Target: Molybdopterin synthase sulfur carrier subunit, from Natranaerobiales (possibly one domain of it): MRRVVKVAKVEIRCFATLRDLLPFEAKNGVYKYETRKTTIEGIVEELSLPKDKLHLILKNGVRVELNEPIKDGDRIGLFPPIGGG

Starting nanobody, the first parent sequence, numbered sequentially from its first residue: QVQLVESGGGSVQAGGSLRLSCAASGYTDSIYAMGWFRQAPGKEREGVAALNTRDGSTYYADSVKGRFTVSLDNAKNTVYLQMNSLKPEDTALYYCAADIRRAVGFPSKGGNDYWGQGTQVTVSA

Predicted complex (target, then binder):
């Protein structure tokens, strides 16, 4: 029996300067896609987002860390450090 | 290493057509997606059209949908942008971009691995 790699449909919302780093088909800073990654860190790496620019990470409205597991239907918010401008 | 060279820019009257080319060279087998971006004076760079090089799927900005077509010639490692029914608001410096590290989505306006130098498109009324 072959192992089946599961995918999760996730919503990634980037704020402020991080919005420009999403694929350009993203709408209003929101990118919805299917991933085989199992953690927020995996998603961040897959989307080539800079880990050092992630001040706050939310999963379904709750603050989490990069190692947080993800599942189908999760909504992830990524916020850069607070800066002027 | 990948190099991208754009060509085909120029001046044309409104309603005209131009075809841009982006020739990719070097380690092109790793390219996952290629796309066209543009920047007009005083505006932010925006995505125009892109193509996934593995499955051939395409994406277009709403402002160009129905007028522009992106295509790929795999034998030449060249992406084309056919621009029809050009309008003065299409005037911009057009850039080709390629993504090799991200296996997901079309290129971004800020995070792509390789960029060309750009080719100018000017559309007069």
């Amino acid at each position: 029996m072959r192992r089946v790699v599961k995918v999760a449909k996730v919503e990634i919302r980037c704020f402020a300067t991080l919005r420009d780093l999403l694929p350009f088909e993203a709408k209003n800073g929101v990118y919805k896609y299917e991933t085989r990654k199992t953690t927020i860190e995996g998603i961040v790496e897959e989307l080539s987002l800079p880990k050092d620019k992630l001040h706050l990470i939310l999963k379904n409205g709750v603050r989490v860390e990069l190692n947080e597991p993800i599942k189908d239907g999760d909504r992830i918010g990524l916020f850069p450090p607070i800066g002027g401008g | 290493q990948v190099q991208l060279v754009e060509s085909g820019g120029g001046s044309v009257q409104a309603g005209g057509s131009l075809r841009l080319s982006c020739a990719a060279s070097g380690y092109t087998d790793s390219i996952y997606a290629m796309g066209w971006f543009r920047q007009a004076p005083g505006k932010e760079r925006e995505g125009v059209a892109a193509l996934n090089t593995r499955d051939g799927s395409t994406y277009y900005a709403d402002s160009v949908k129905g007028r522009f077509t992106v295509s790929l010639d795999n034998a030449k490692n060249t992406v084309y942008l056919q621009m029809n029914s050009l309008k003065p608001e299409d005037t911009a410096l057009y850039y080709c971009a390629a993504d090799i590290r991200r296996a997901v989505g079309f290129p971004s306006k800020g995070g792509n691995d390789y960029w060309g130098q750009g080719t100018q498109v000017t559309v007069s009324a």

Structures and outcomes alike are computed here; nothing has been measured in an assay.

## Mutant 1: F106V

In the binder's CDR3, F106 packs against target F24 and E25, and its backbone hydrogen-bonds to E25. What happens when valine takes its place?

Prediction: the mutant is predicted to bind more weakly, so the parent sequence stays. The model gives V106 no dependable placement, so its new contacts can't be read. A likely reason is size and shape: valine is smaller than phenylalanine and has no aromatic ring to lay against F24.

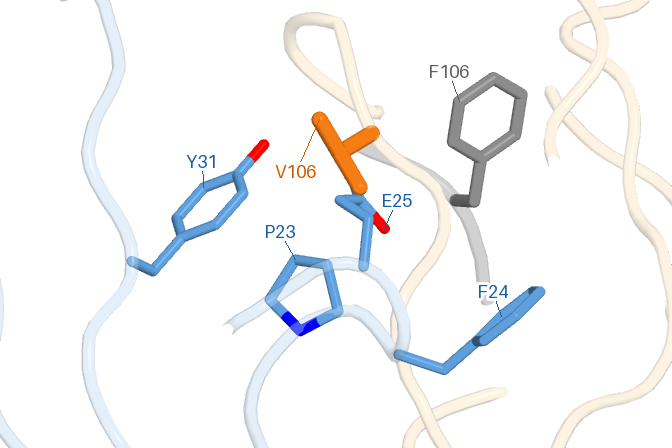
F106V, with the old side chain in gray, the new one in orange and target residues P23, F24, E25 and Y31 in blue, laid onto the earlier pose. Each close-up shows one of several predicted models, with close polar atoms joined by dashes; the discussion ignores those that don't recur across predictions.

## Mutant 2: P107T

Next door in CDR3, P107 shares a backbone-to-backbone hydrogen bond with target F24. Can threonine hold the same spot?

Prediction: the effect is strongly negative, and the parent sequence is kept. T107 has no trustworthy pose. Proline is unusually rigid, so the more flexible threonine may loosen the loop that presents this backbone to F24.

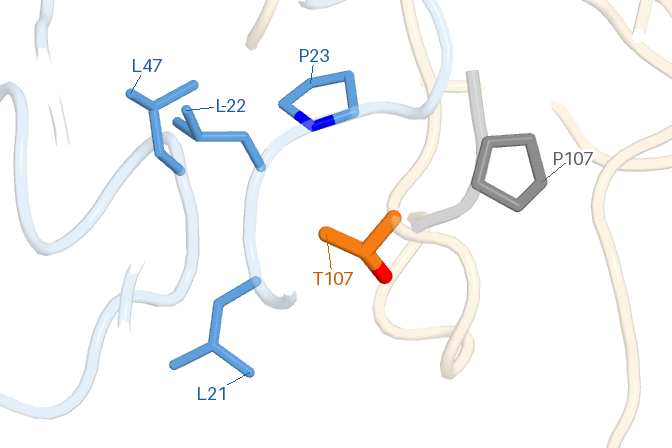
P107T beside target residues L21, L22, P23 and L47.

## Mutant 3: I100V and F106Y

Two CDR3 mutations arrive together. I100 has no lasting contact with the target, while F106 packs on target F24 and E25 and makes its backbone hydrogen bond to E25. Does trimming one side chain and adding a hydroxyl to the other help?

Prediction: this is a poorer predicted binder than the parent sequence, which remains in place. Neither new residue is positioned with confidence. Tyrosine is still aromatic, so the contacts don't explain the loss, and neither mutation can be blamed alone.

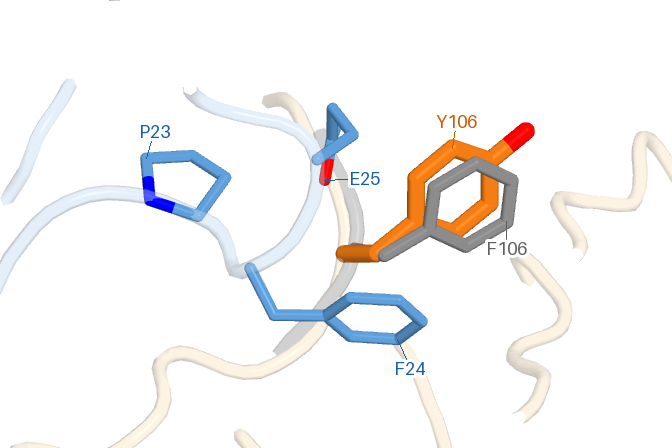
F106Y near target residues P23, F24 and E25.

## Mutant 4: P107S and S108P

Here the proline effectively moves one place along CDR3. P107 has its backbone hydrogen bond with target F24, and S108 packs on target L21. Does the loop tolerate the shift?

Prediction: the mutant is predicted to bind far more weakly, and the parent sequence stands. The model can't settle either residue. Moving a rigid proline probably reshapes the loop, though the pair doesn't show which mutation costs more.

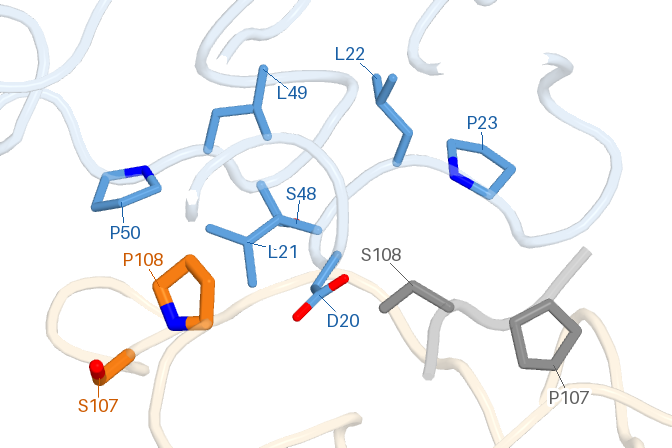
P107S and S108P, laid onto the earlier pose, with target residues D20, L21, L22, P23, S48, L49 and P50.

## Mutant 5: F106Y and N112A

F106Y returns, this time with N112A. F106 still packs on target F24 and E25, with its backbone bonded to E25; N112, also in CDR3, has no steady target contact. Does the new partner change the result?

Prediction: the effect is positive, and this mutant becomes the parent sequence. Y106 keeps every contact F106 had, and A112 touches nothing steadily. The contacts therefore don't explain the gain, and the credit can't be divided between the two mutations.

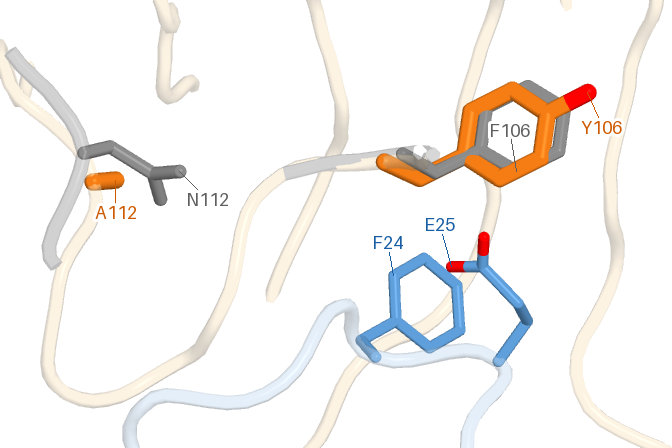
F106Y and N112A, with target residues F24 and E25.

## Mutant 6: V104K and Y106I

In the new parent sequence, V104 of CDR3 packs on target Y31, Y33, E46 and L47. Y106 packs on target F24 and E25 and has its backbone hydrogen bond to E25. Could a lysine at 104 and an isoleucine at 106 do these jobs?

Prediction: far weaker binding is predicted, and the parent sequence is unchanged. Neither side chain gets a reliable position. Lysine puts a charge among mostly nonpolar and aromatic neighbors, and isoleucine removes an aromatic ring; either could contribute.

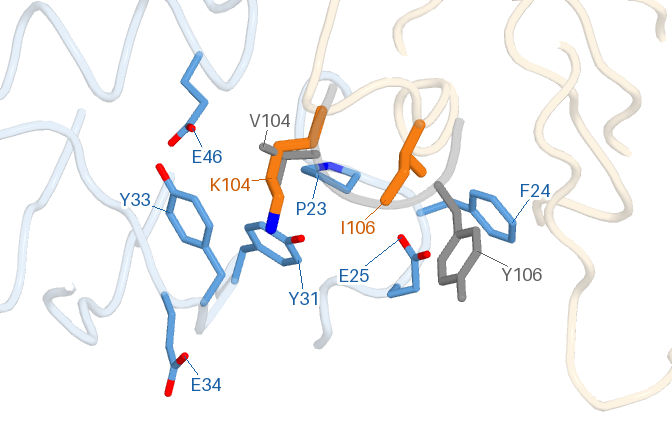
V104K and Y106I among target residues P23, F24, E25, Y31, Y33, E34 and E46.

## Mutant 7: G111Q

G111, near the end of CDR3, makes only slight contact with target D20 and L21. What might a longer, polar side chain do there?

Prediction: the mutant is predicted to bind more tightly and becomes the parent sequence. The Q111 side chain hydrogen-bonds to the backbone of target L21 and L47 and packs on L21 and S48. Binder R102 also gains packing on S48. Glycine has no side chain to offer, so these added contacts are the probable source of the gain.

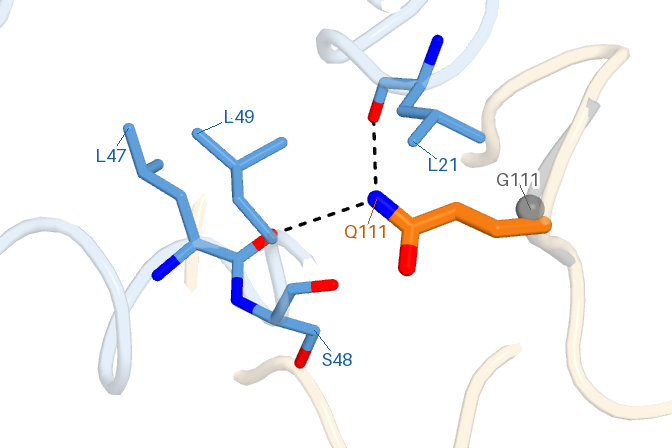
G111Q with target residues L21, L47, S48 and L49.

## Mutant 8: A33S and I100V

A33 lies in CDR1 and I100 in CDR3, and neither has a steady contact with the target. Can two small changes away from the contact surface matter?

Prediction: this is a better predicted binder, and both mutations are carried forward. S33 and V100 still don't touch the target steadily, so the contacts offer no explanation. An indirect effect on the binder's own packing is possible, but the pair leaves it unclear which mutation matters.

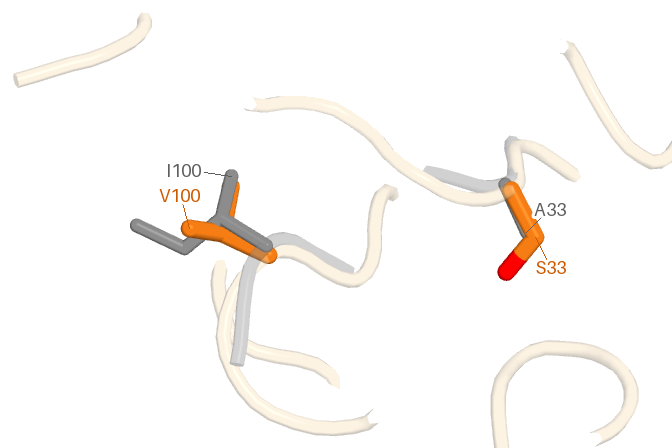
A33S and I100V, with no target residue close enough to be drawn.

## Mutant 9: R101D and Y106F

R101 in CDR3 just grazes target S48. Y106 packs on target F24 and E25, with its backbone bonded to E25. What follows if 101 switches from positive to negative while 106 goes back to phenylalanine?

Prediction: the effect is strongly negative, and the parent sequence holds. Neither residue has a clear pose. The starting design already carried F106, so the reversed charge at 101 is one suspect, but the mutations weren't separated.

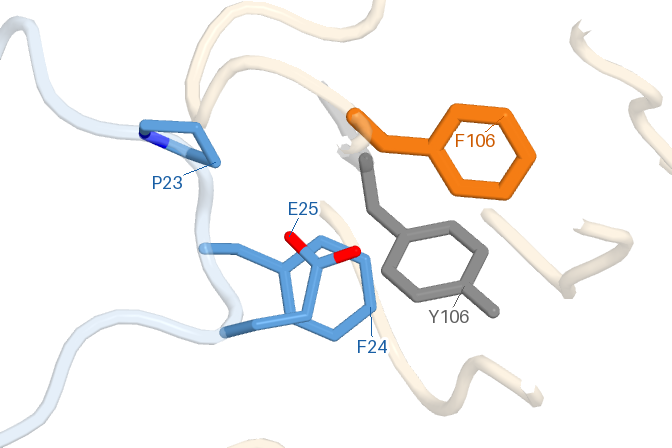
Y106F near target residues P23, F24 and E25.

## Mutant 10: A50L and G105S

A50 in CDR2 packs on target F24, while G105 in CDR3 lightly touches target P23, E25 and Y31. Is there room for larger side chains at both?

Prediction: the mutant is predicted to bind much more weakly, leaving the parent sequence as it was. No firm placement emerges for L50 or S105. Crowding is the plain inference, since both replacements are bulkier, but either one could be responsible.

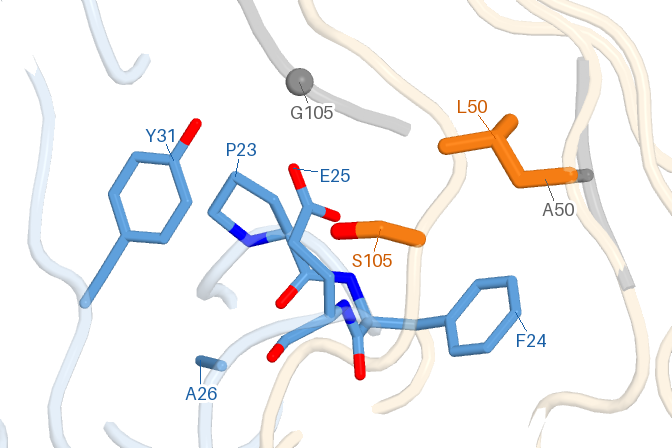
A50L and G105S, laid onto the earlier pose, with target residues P23, F24, E25, A26 and Y31.

## Mutant 11: Y106R

Y106 alone changes now, from its packing on target F24 and E25 and its backbone hydrogen bond to E25. Might arginine's positive charge pair with E25 instead?

Prediction: it is a far poorer predicted binder, and the parent sequence stays. R106 isn't placed with confidence, so no such pairing can be claimed. Arginine is long and charged and lacks an aromatic ring, which likely suits F24 badly.

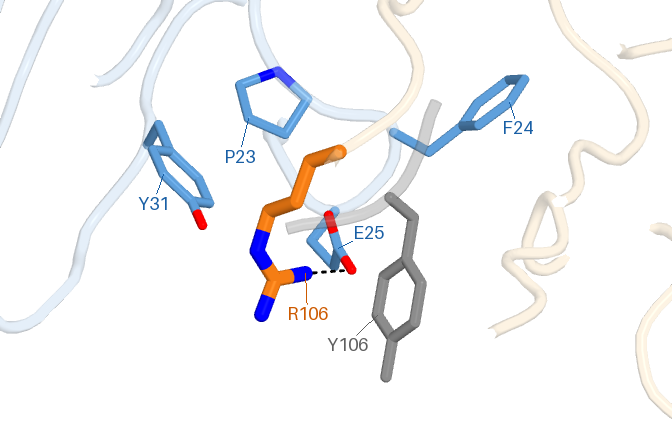
Y106R beside target residues P23, F24, E25 and Y31.

## Mutant 12: P107L and S108D

P107 shares its backbone hydrogen bond with target F24. The S108 side chain now hydrogen-bonds to the backbone of target L21 and packs on that residue. Can leucine and aspartate replace them?

Prediction: binding is expected to be far weaker, and the parent sequence is retained. Both new residues lack a definite pose. Leucine gives up proline's rigidity, and aspartate brings a negative charge to a stretch that includes target D20; the two costs can't be told apart.

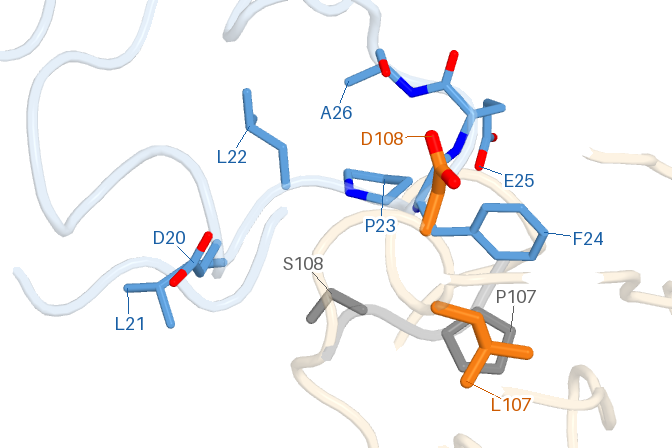
P107L and S108D, laid onto the earlier pose, with target residues D20, L21, L22, P23, F24, E25 and A26.

## Mutant 13: V104I and Y106F

V104 packs on target Y31, Y33, E46 and L47; Y106 packs on F24 and E25 and keeps its backbone hydrogen bond to E25. Do two conservative mutations preserve this?

Prediction: the effect is again strongly negative, and the parent sequence persists. The model commits to no position for I104 or F106. Isoleucine is slightly larger and may fit poorly, but the contacts don't account for so large a drop.

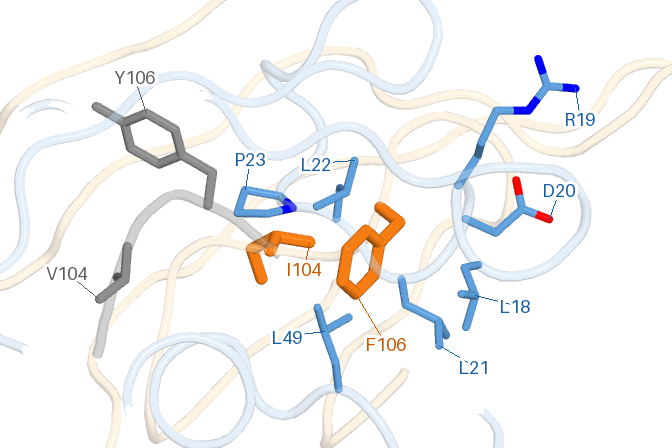
V104I and Y106F, laid onto the earlier pose, with target residues L18, R19, D20, L21, L22, P23 and L49.

## Mutant 14: Y59D

In CDR2, Y59 packs on target F24 and E25 and hydrogen-bonds with target K27. Would an acid facing that lysine serve better?

Prediction: no; the mutant is predicted to bind far more weakly, and the parent sequence remains. D59 has no reliable pose. Aspartate is small and not aromatic, and its negative charge may sit badly near E25.

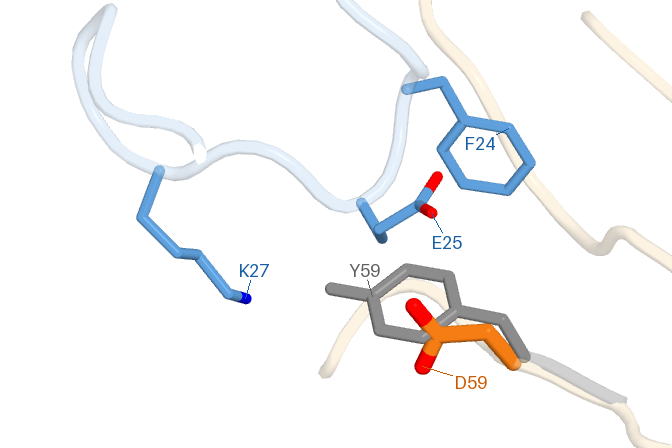
Y59D, laid onto the earlier pose, with target residues F24, E25 and K27.

## Mutant 15: Y59E and Q111R

Y59 holds the same contacts with target F24, E25 and K27. The Q111 side chain hydrogen-bonds to the backbone of target L21, L47 and S48 and packs on L21 and S48. Do a longer acid and a positive charge work here?

Prediction: this is a far poorer predicted binder, so the parent sequence is kept. Neither residue is confidently located. Glutamate also lacks tyrosine's ring, a likely cost, while the share due to Q111R is unknown.

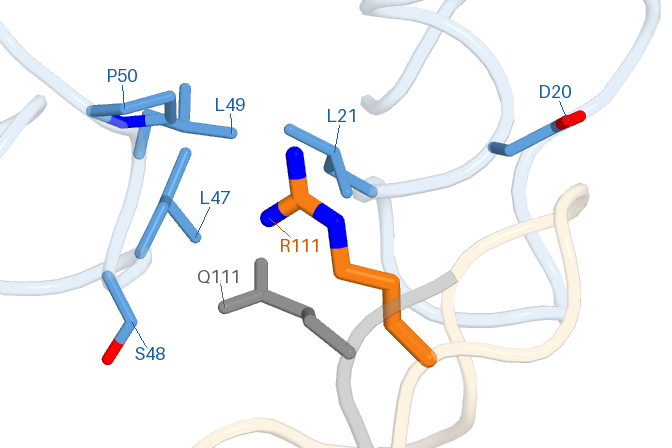
Q111R, laid onto the earlier pose, with target residues D20, L21, L47, S48, L49 and P50.

## Mutant 16: R101H

R101 only brushes target S48. Does histidine change much?

Prediction: the effect is about neutral, and the parent sequence is not replaced. H101 has no steady target contact. Since R101 had little contact to lose, a small effect is reasonable.

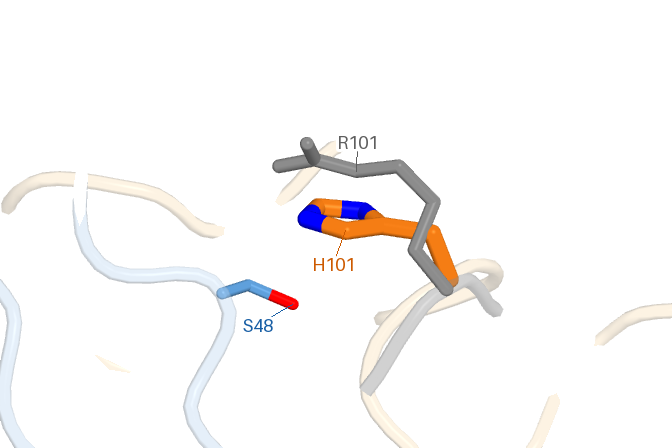
R101H near target residue S48.

## The final design

The best predicted binder carries A33S, I100V, F106Y, G111Q and N112A: QVQLVESGGGSVQAGGSLRLSCAASGYTDSIYSMGWFRQAPGKEREGVAALNTRDGSTYYADSVKGRFTVSLDNAKNTVYLQMNSLKPEDTALYYCAADVRRAVGYPSKGQADYWGQGTQVTVSA

It is predicted to bind far more tightly than the starting nanobody, with moderate confidence in the modelled interface.

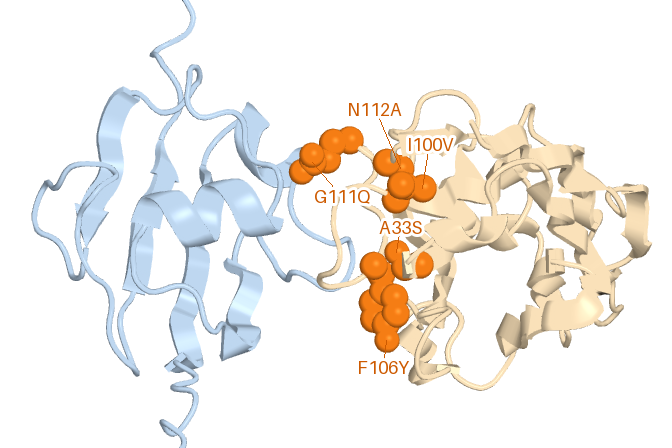
The whole final complex, with the target in pale blue, the binder in pale orange and the side chains that differ from the start as orange spheres.

## What this target wants from a binder

The predictions favor an aromatic group around target F24. At binder position 106, phenylalanine and tyrosine both appear in working parents, while valine and arginine each fail alone; isoleucine fails only in company. Position 59 favors tyrosine, which also reaches K27. Aspartate fails there alone, and glutamate fails in a pair.

CDR3 must also keep its shape. P107 looks worth preserving: threonine fails alone, and serine and leucine fail alongside changes at S108. V104 suits the nonpolar and aromatic patch around Y31, Y33 and L47, though lysine and isoleucine were tried there only in pairs. Bulk at A50 and G105 is best avoided, with the same caution.

Near L21, L47 and S48, the predictions favor a neutral, polar side chain that can hydrogen-bond to the target's backbone. G111Q is the clearest single gain; arginine there is doubtful, having been tested only with Y59E. At the edge, K109 forms a salt bridge with target D20, and the R102 side chain hydrogen-bonds to the backbone of L21 and L47. Neither was varied, so keeping them is sensible but untested.

Finally, positions without target contact can still matter. A33S with I100V helps, yet I100V with F106Y does not, so such mutations are best judged in the sequence that will carry them.